Designing a minibinder against a bacterial DUF5615 protein

The target was a bacterial PIN-like protein of the DUF5615 family, or possibly one domain of it.

Target sequence: MKLLFDQNISPRLVRRLADIYADSIHIREIGLRDADDSVIWDYAKLHDFTIVSKDSDFQQRSLLYGSPPKFIWLRVGN

Starting minibinder, 68 residues: MEEDSEERRRRKLLIKLISGQINYENLKRLIRILLEYLDVYPDPDKLYFKLKREGGLTIIEVEIEIED

Backbone model:
Amino acid sequence: MKLLFDQNISPRLVRRLADIYADSIHIREIGLRDADDSVIWDYAKLHDFTIVSKDSDFQQRSLLYGSPPKFIWLRVGN
Amino acid sequence: MEEDSEERRRRKLLIKLISGQINYENLKRLIRILLEYLDVYPDPDKLYFKLKREGGLTIIEVEIEIED
């Protein structure tokens, strides 16, 4: 499983996970930092990434369109 | 119950994984690193992993109690 970290996630997390998810990247590494969520979604689908993000938009897309791509939603809330 | 509560709300970290297949050994490690990234250090005995199946998707929820 290789991870694609969204812009709102620290790039340092790529390095901390490198021993178990070595092929993982942050979206700034592929020039998509300002891309619409649909572009990021399609990129992850094409290249077999699992998206990691705090945004509910990717969660909504995952429920509507299913896998691929897989999605990891980081949510801190009440 | 929110209307009747006068106490400070407890925060819950919910990590939802929407996936077709999951390597659980790597998943546990991932969750630990994500919790450290979020500056959350739960009691290991108070981590709750819930596995759900919805619409052909496997959802893993990690629930913890977060103070402030």
């Amino acid at each position: 499983m290789k991870l694609l970290f969204d812009q709102n996630i620290s790039p340092r997390l790529v390095r901390r996970l490198a021993d178990i998810y070595a092929d993982s990247i942050h979206i700034r590494e592929i020039g998509l930092r300002d891309a619409d969520d649909s572009v990021i979604w399609d990129y992850a689908k094409l290249h077999d990434f699992t998206i990691v993000s705090k945004d509910s938009d990717f969660q909504q897309r995952s429920l509507l369109y299913g896998s691929p791509p897989k999605f990891i939603w980081l949510r801190v809330g009440n | 119950m929110e209307e009747d509560s006068e106490e400070r709300r407890r925060r819950k970290l919910l990590i939802k994984l929407i996936s077709g297949q999951i390597n659980y050994e790597n998943l546990k490690r991932l969750i630990r690193i994500l919790l450290e990234y979020l500056d959350v250090y739960p009691d290991p005995d108070k981590l709750y992993f819930k596995l759900k199946r919805e619409g052909g998707l496997t959802i893993i929820e990690v629930e913890i109690e977060i103070e402030d």

The site spanned a target strand from Phe71 to Arg75, helical residues including Leu13, Arg16, Leu17 and Leu63, and nearby loops. All structures here were predicted, and every verdict on binding was computed from them rather than measured. Swaps always refer to the binder, and each variant was built on the running best.

1. The first variant combined Ile15Ser, Ile18Ala and Leu57Ala in the binder's strands with Ile33Arg in its helix. The starting design could not be placed reliably on the target, so the old contacts were unknown. The predicted effect was negative. The variant's placement was also uncertain, leaving no contacts to explain the result.

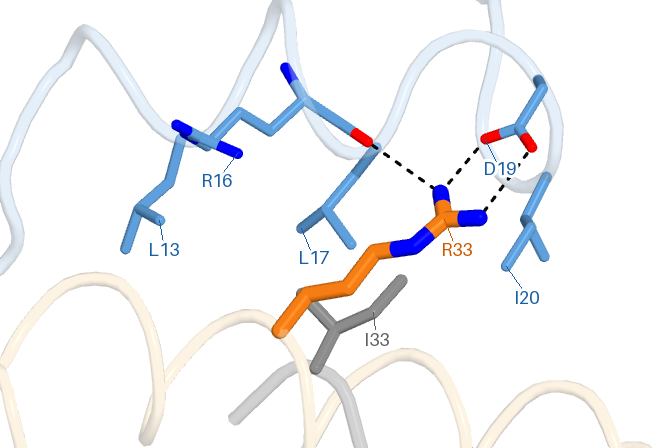
Ile33Arg, with the old side chain gray, the new one orange, and target Leu13, Arg16, Leu17 and Ile20 blue. Dashes in these pictures mark polar contacts in a single prediction; the discussion ignores those that don't recur across predictions.

2. Leu14Phe, Leu17Ile and Leu57Tyr altered the strands and Glu36Lys the helix, again at positions without known partners. This variant was predicted to bind more weakly than the start. With neither design docked convincingly, the cause stayed open.

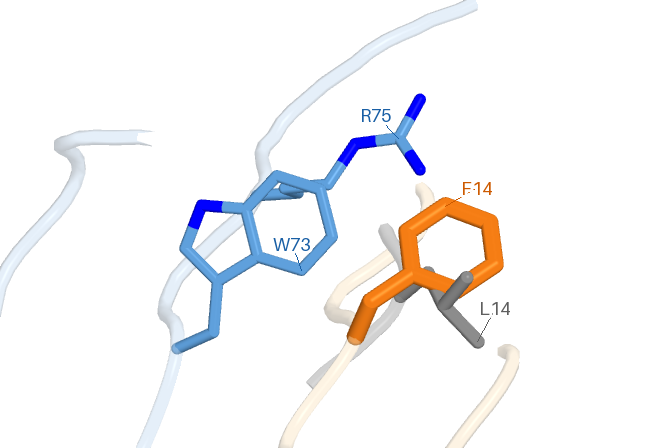
Leu14Phe beside target Trp73 and Arg75.

3. Leu30Phe, Arg32Lys, Leu34Ile and Tyr37Glu all fell in the helix, whose contacts were undefined. Predicted affinity was about unchanged. No dependable binding mode emerged, and the start remained the running best.

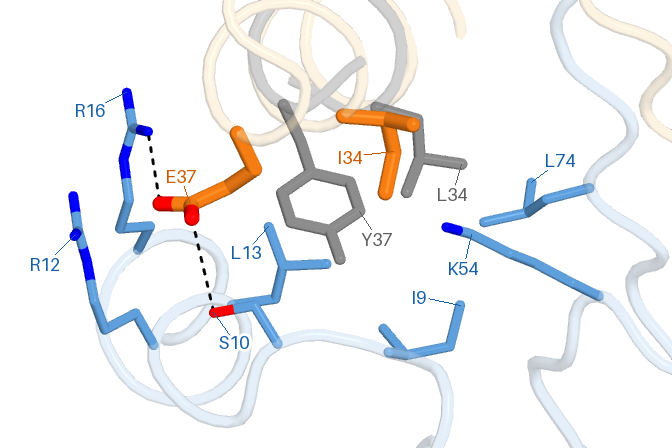
Tyr37Glu and Leu34Ile near target Ile9, Ser10, Leu13 and Leu74.

4. Gly20Val replaced a glycine, with no known contacts, in the loop after the binder's first strand. Predicted affinity increased greatly, making this the running best. The new valine rested against target Met1, the first strand formed backbone hydrogen bonds with the target's strand, and the helix covered target Leu13, Leu17 and Ile20. Valine adds nonpolar surface and restricts the backbone, so it may have both anchored and steadied the loop.

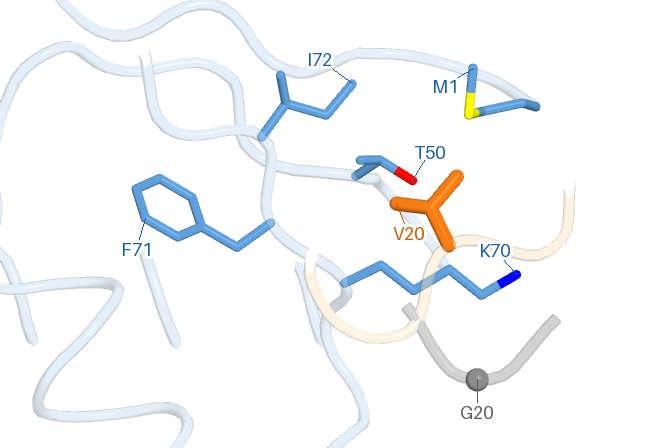
Gly20Val near target Met1, Lys70 and Ile72, with the old binder laid onto the new pose.

5. Leu13Pro, Ile15Thr, Ile18Met and Glu54Ala came next. The first three positions had touched target Val76, Leu74, and Gln59 with Phe71, respectively, while the glutamate grazed target Leu63. The predicted effect was strongly negative, and the binder no longer had a reliable placement. Proline disrupts strands and threonine offers less nonpolar surface, so the pairing strand plausibly suffered.

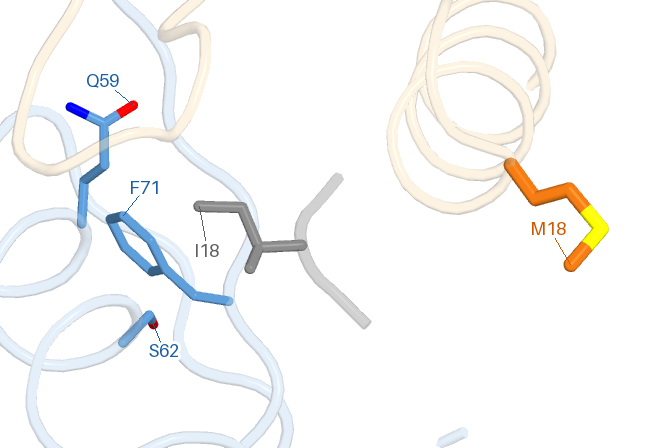
Ile18Met laid onto the earlier design's pose, near target Gln59, Ser62 and Phe71.

6. Leu57Phe changed a third-strand residue that lay against target Ser62, Leu63 and Gly66. Predicted affinity decreased sharply. Of those partners, phenylalanine kept only Gly66. Binder Lys16 also lost its hydrogen bond to target Gln59, and binder Leu34 left target Leu13. The larger, rigid ring probably fitted poorly and shifted the wider interface.

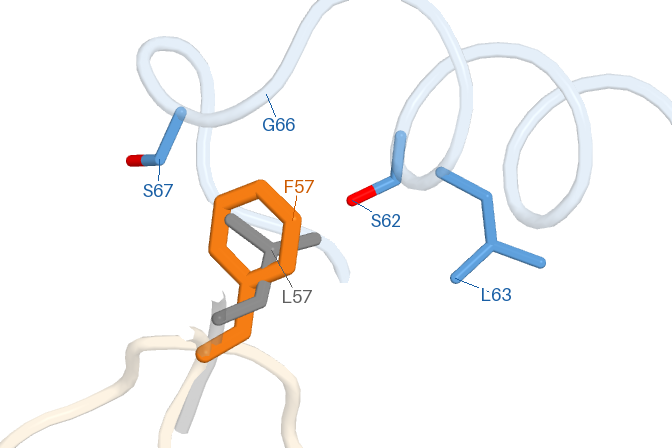
Leu57Phe with target Ser62, Leu63, Gly66 and Ser67.

7. This variant carried Arg8Pro, Arg11Lys, Leu13Glu and Glu36Ile. Binder Arg8 had no steady partner, binder Leu13 sat against target Val76, and binder Arg11 and Glu36 brushed target Asn78 and Arg16, respectively. The design was predicted to bind far more weakly, and its position became uncertain. Putting a charge against a nonpolar valine was one possible cause.

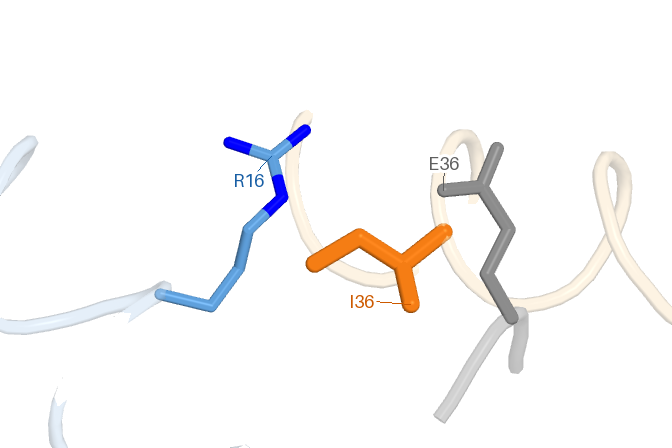
Glu36Ile beside target Arg16, overlaid on the earlier design's pose.

8. Arg8His accompanied Leu14Val, Ile15Thr and Leu30Arg. Binder Leu14 had met target Arg75 through packing and a backbone hydrogen bond, binder Ile15 touched target Leu74, and binder Leu30 touched target Leu17 and Tyr21. A large decrease in predicted affinity followed, with no trustworthy docking. Arginine and threonine likely suited those hydrophobic patches poorly, though neither was tested alone.

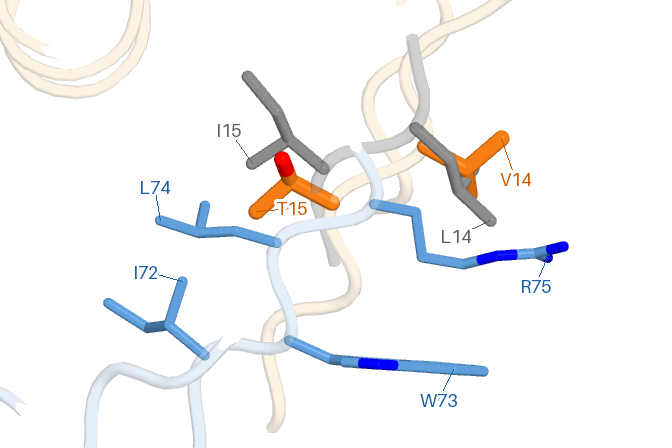
Leu14Val and Ile15Thr alongside target Ile72, Trp73, Leu74 and Arg75.

9. Arg8Lys, Leu14Glu, Arg29Lys and Glu36Asp were tried together. The last three positions had contacted target Arg75, Ile20 and, faintly, Arg16. The predicted effect was large and negative. Binder Lys29 and Asp36 kept similar contacts, while binder Glu14 retained the backbone bond but stopped packing against target Arg75. Binder Lys16 lost its bond to target Gln59 and approached the like-charged target Arg75. Offering that arginine an opposite charge apparently did not offset these changes.

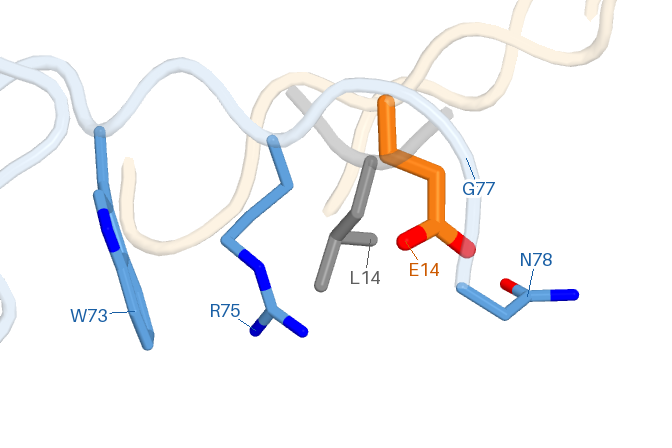
Leu14Glu near target Trp73, Arg75, Gly77 and Asn78.

10. The swaps here were Arg11Lys, Ser19Tyr, Ile33Leu and Tyr37Gln. The arginine had skimmed target Asn78, and the serine target Ser67 and Lys70. The isoleucine lay on target Leu17 and Ile20, and the tyrosine on target Ser10 and Leu13. This combination was predicted to bind much more weakly and could not be docked with confidence. Reshaping the helix face and removing its aromatic ring may have contributed.

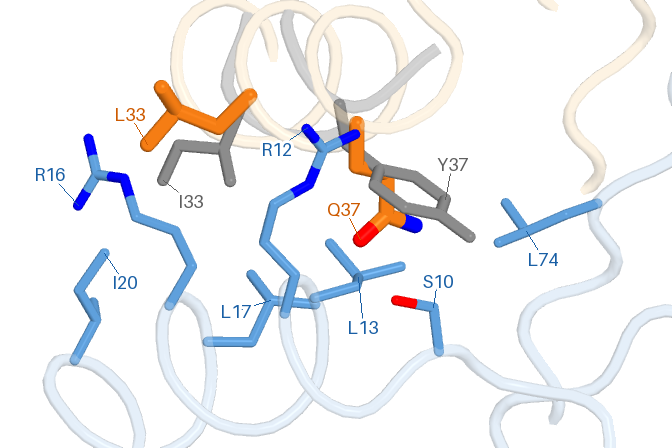
Tyr37Gln and Ile33Leu on the earlier design's pose, with target Ser10, Leu13, Leu17 and Ile20.

11. Arg8Tyr joined Leu14Tyr, Ser19Glu and Glu36Asp. The leucine had engaged target Arg75, the serine and glutamate made only glancing contacts, and the arginine had no steady one. The variant was predicted to bind more tightly and became the running best. Binder Tyr14 kept both the backbone bond and the packing with target Arg75, binder Glu19 hydrogen-bonded to target Ser67, and binder Asp36 formed a salt bridge with target Arg16. Binder Tyr8 stayed unengaged. The new polar contacts plausibly outweighed hydrogen bonds lost to target Gln59 and Gly77, but no swap could claim sole credit, and the same aspartate had made no bridge in variant 9.

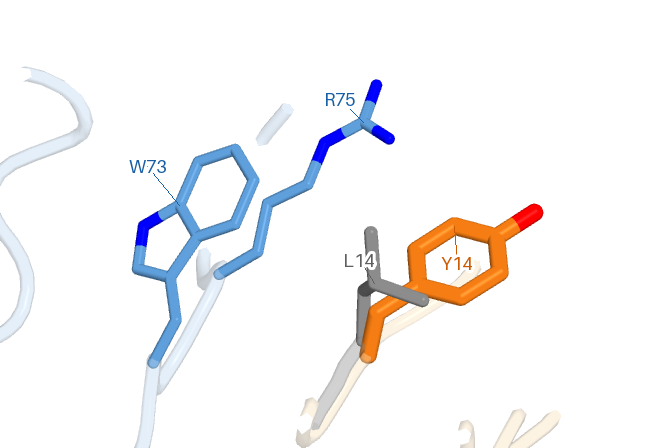
Leu14Tyr next to target Trp73 and Arg75.

12. Lys16Ser replaced a residue that packed against target Trp73, shared a backbone hydrogen bond with it, and sat near the positive target Arg75. The predicted effect was roughly neutral, so the lysine stayed. Serine preserved both tryptophan contacts and removed the like-charge pairing, suggesting that this repulsion cost little and the backbone did much of the work.

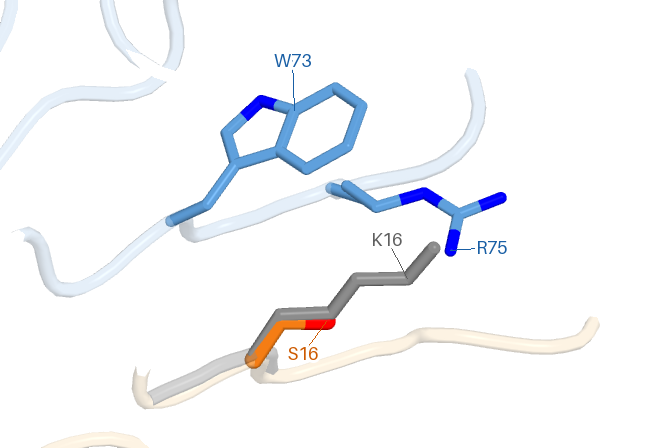
Lys16Ser with target Trp73 and Arg75.

13. Leu13Arg, Asp36Thr, Tyr37Phe and Gly55Arg followed. The leucine had touched target Val76, the aspartate bridged to target Arg16, and the glycine grazed target Leu63. The tyrosine covered target Ile9, Ser10 and Leu13 and hydrogen-bonded to that serine's backbone. Predicted affinity decreased steeply, and no reliable complex remained. Threonine lacks the charge and phenylalanine the hydroxyl for those polar links, which may explain part of the loss.

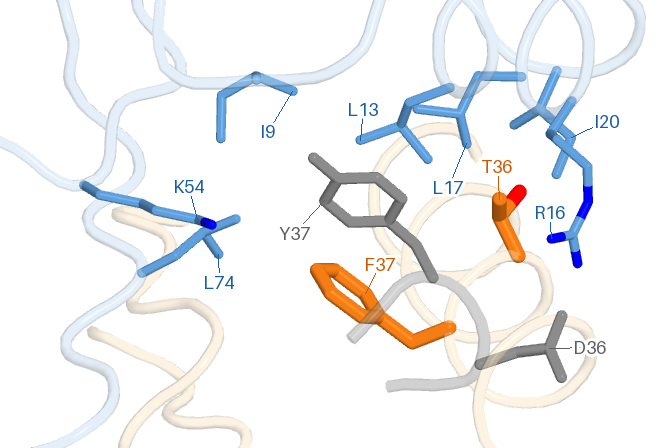
Tyr37Phe and Asp36Thr overlaid on the earlier design's pose, near target Ile9, Leu13 and Arg16.

14. Tyr14Ser, Glu19Asp, Arg29Gln and Ile33Gly changed residues facing target Arg75, Ser67, Ile20 and Leu17, respectively. The predicted effect was heavily negative. The first three kept their contacts, but glycine only skimmed the target helix, and binder Tyr37 lost target Ile9. Glycine removes packing and destabilizes helices, making it a likely but unproven cause.

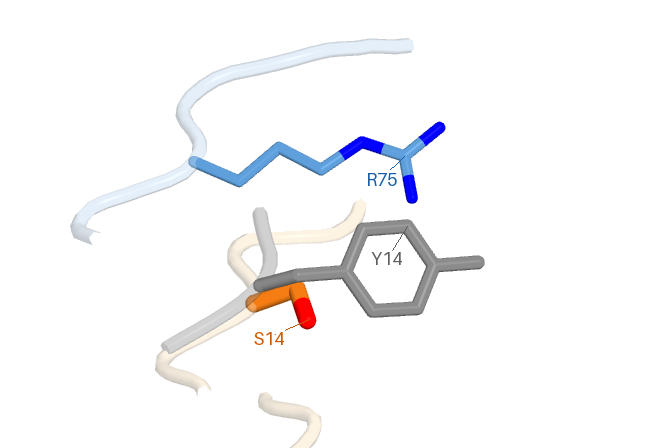
Tyr14Ser beside target Arg75.

15. Ile18Thr came with Leu30Phe, Ile33Val and Leu34Val. Binder Ile18 had met target Gln59 and Phe71, binder Leu30 and Ile33 shared target Leu17, and binder Leu34 reached target Leu13 and Leu74. The variant was predicted to bind far more weakly, with no clear placement. The helix swaps stayed nonpolar, so their shapes may have mattered, or the polar threonine may have upset the strand.

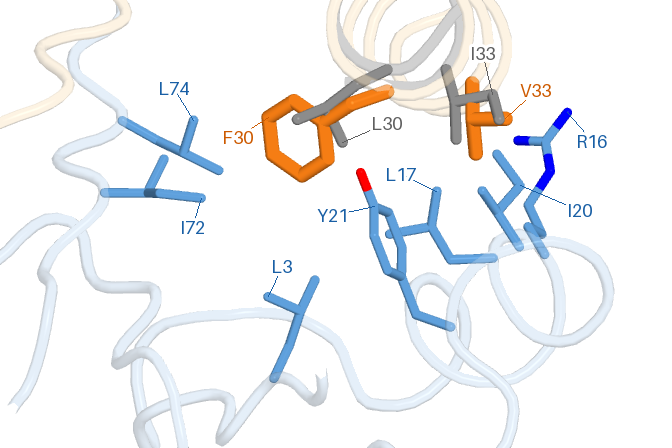
Leu30Phe and Ile33Val among target Leu17, Ile20, Tyr21 and Leu74.

16. Lys16Glu, Leu17Ile, Leu30Met and Glu54Phe altered residues touching target Trp73, Ile72, Leu17 and, lightly, Leu63. Predicted affinity decreased greatly. The binding mode became uncertain, so contacts could not identify the cause, and any attraction between the new glutamate and target Arg75 was apparently insufficient.

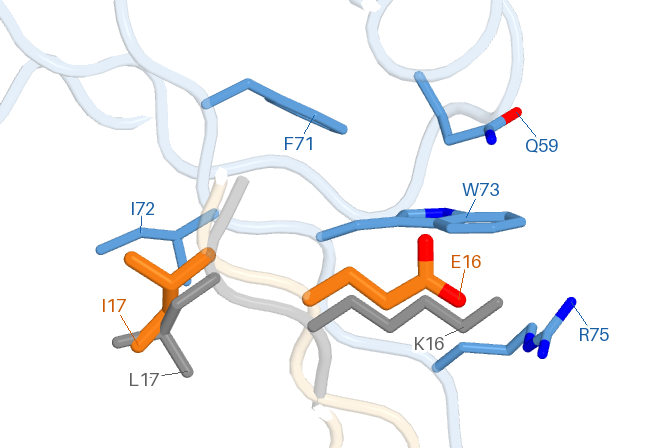
Lys16Glu and Leu17Ile laid onto the earlier design's pose, with target Ile72, Trp73 and Arg75.

17. Ile22Met changed a loop residue that only just reached target Tyr21. The predicted effect was strongly negative. Methionine settled against target Met1, while binder Leu38 lost target Val76. The longer side chain may have nudged the binder out of position, although these modest changes hardly explained so large a drop.

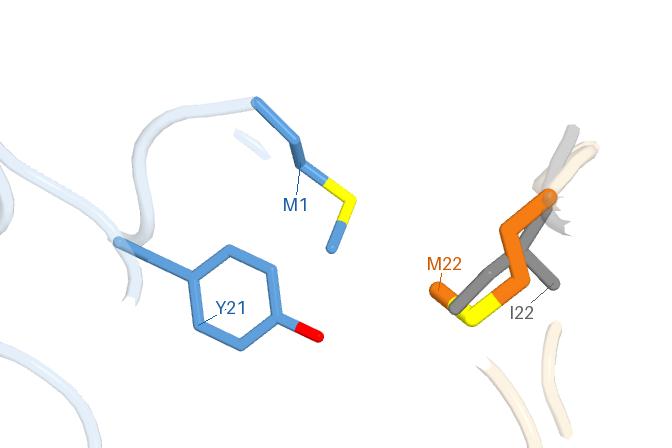
Ile22Met near target Met1 and Tyr21.

Variant 11 was the best overall, carrying Gly20Val plus Arg8Tyr, Leu14Tyr, Ser19Glu and Glu36Asp. It had a confidently modelled interface and was predicted to bind far more tightly than the start.

Final sequence: MEEDSEEYRRRKLYIKLIEVQINYENLKRLIRILLDYLDVYPDPDKLYFKLKREGGLTIIEVEIEIED

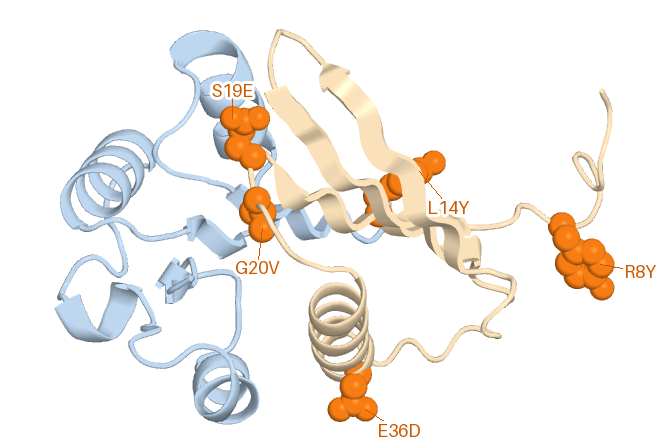
The final complex, with the target pale blue, the binder pale orange, and side chains that differ from the start as orange spheres.

The predictions favored a binder strand whose backbone paired with target Arg75, Trp73 and Phe71 through positions 14, 16 and 18. Leucine or isoleucine at binder positions 13, 15, 17 and 18 supplied packing, tyrosine fitted at 14, and either lysine or serine served at 16. In the following loop, valine at 20 gave the clearest single gain.

On the binder's helix, the favored pattern was aliphatic side chains at 30, 33, 34 and 38, with tyrosine at 37 for both packing and a hydrogen bond. Acidic residues at binder positions 19 and 36 could engage target Ser67 and Arg16. The predictions argued directly against phenylalanine for binder Leu57 and methionine for binder Ile22. Less certainly, since those swaps came in groups, they disfavored shrinking the hydrophobic contact residues or replacing them with charged residues, polar ones or proline.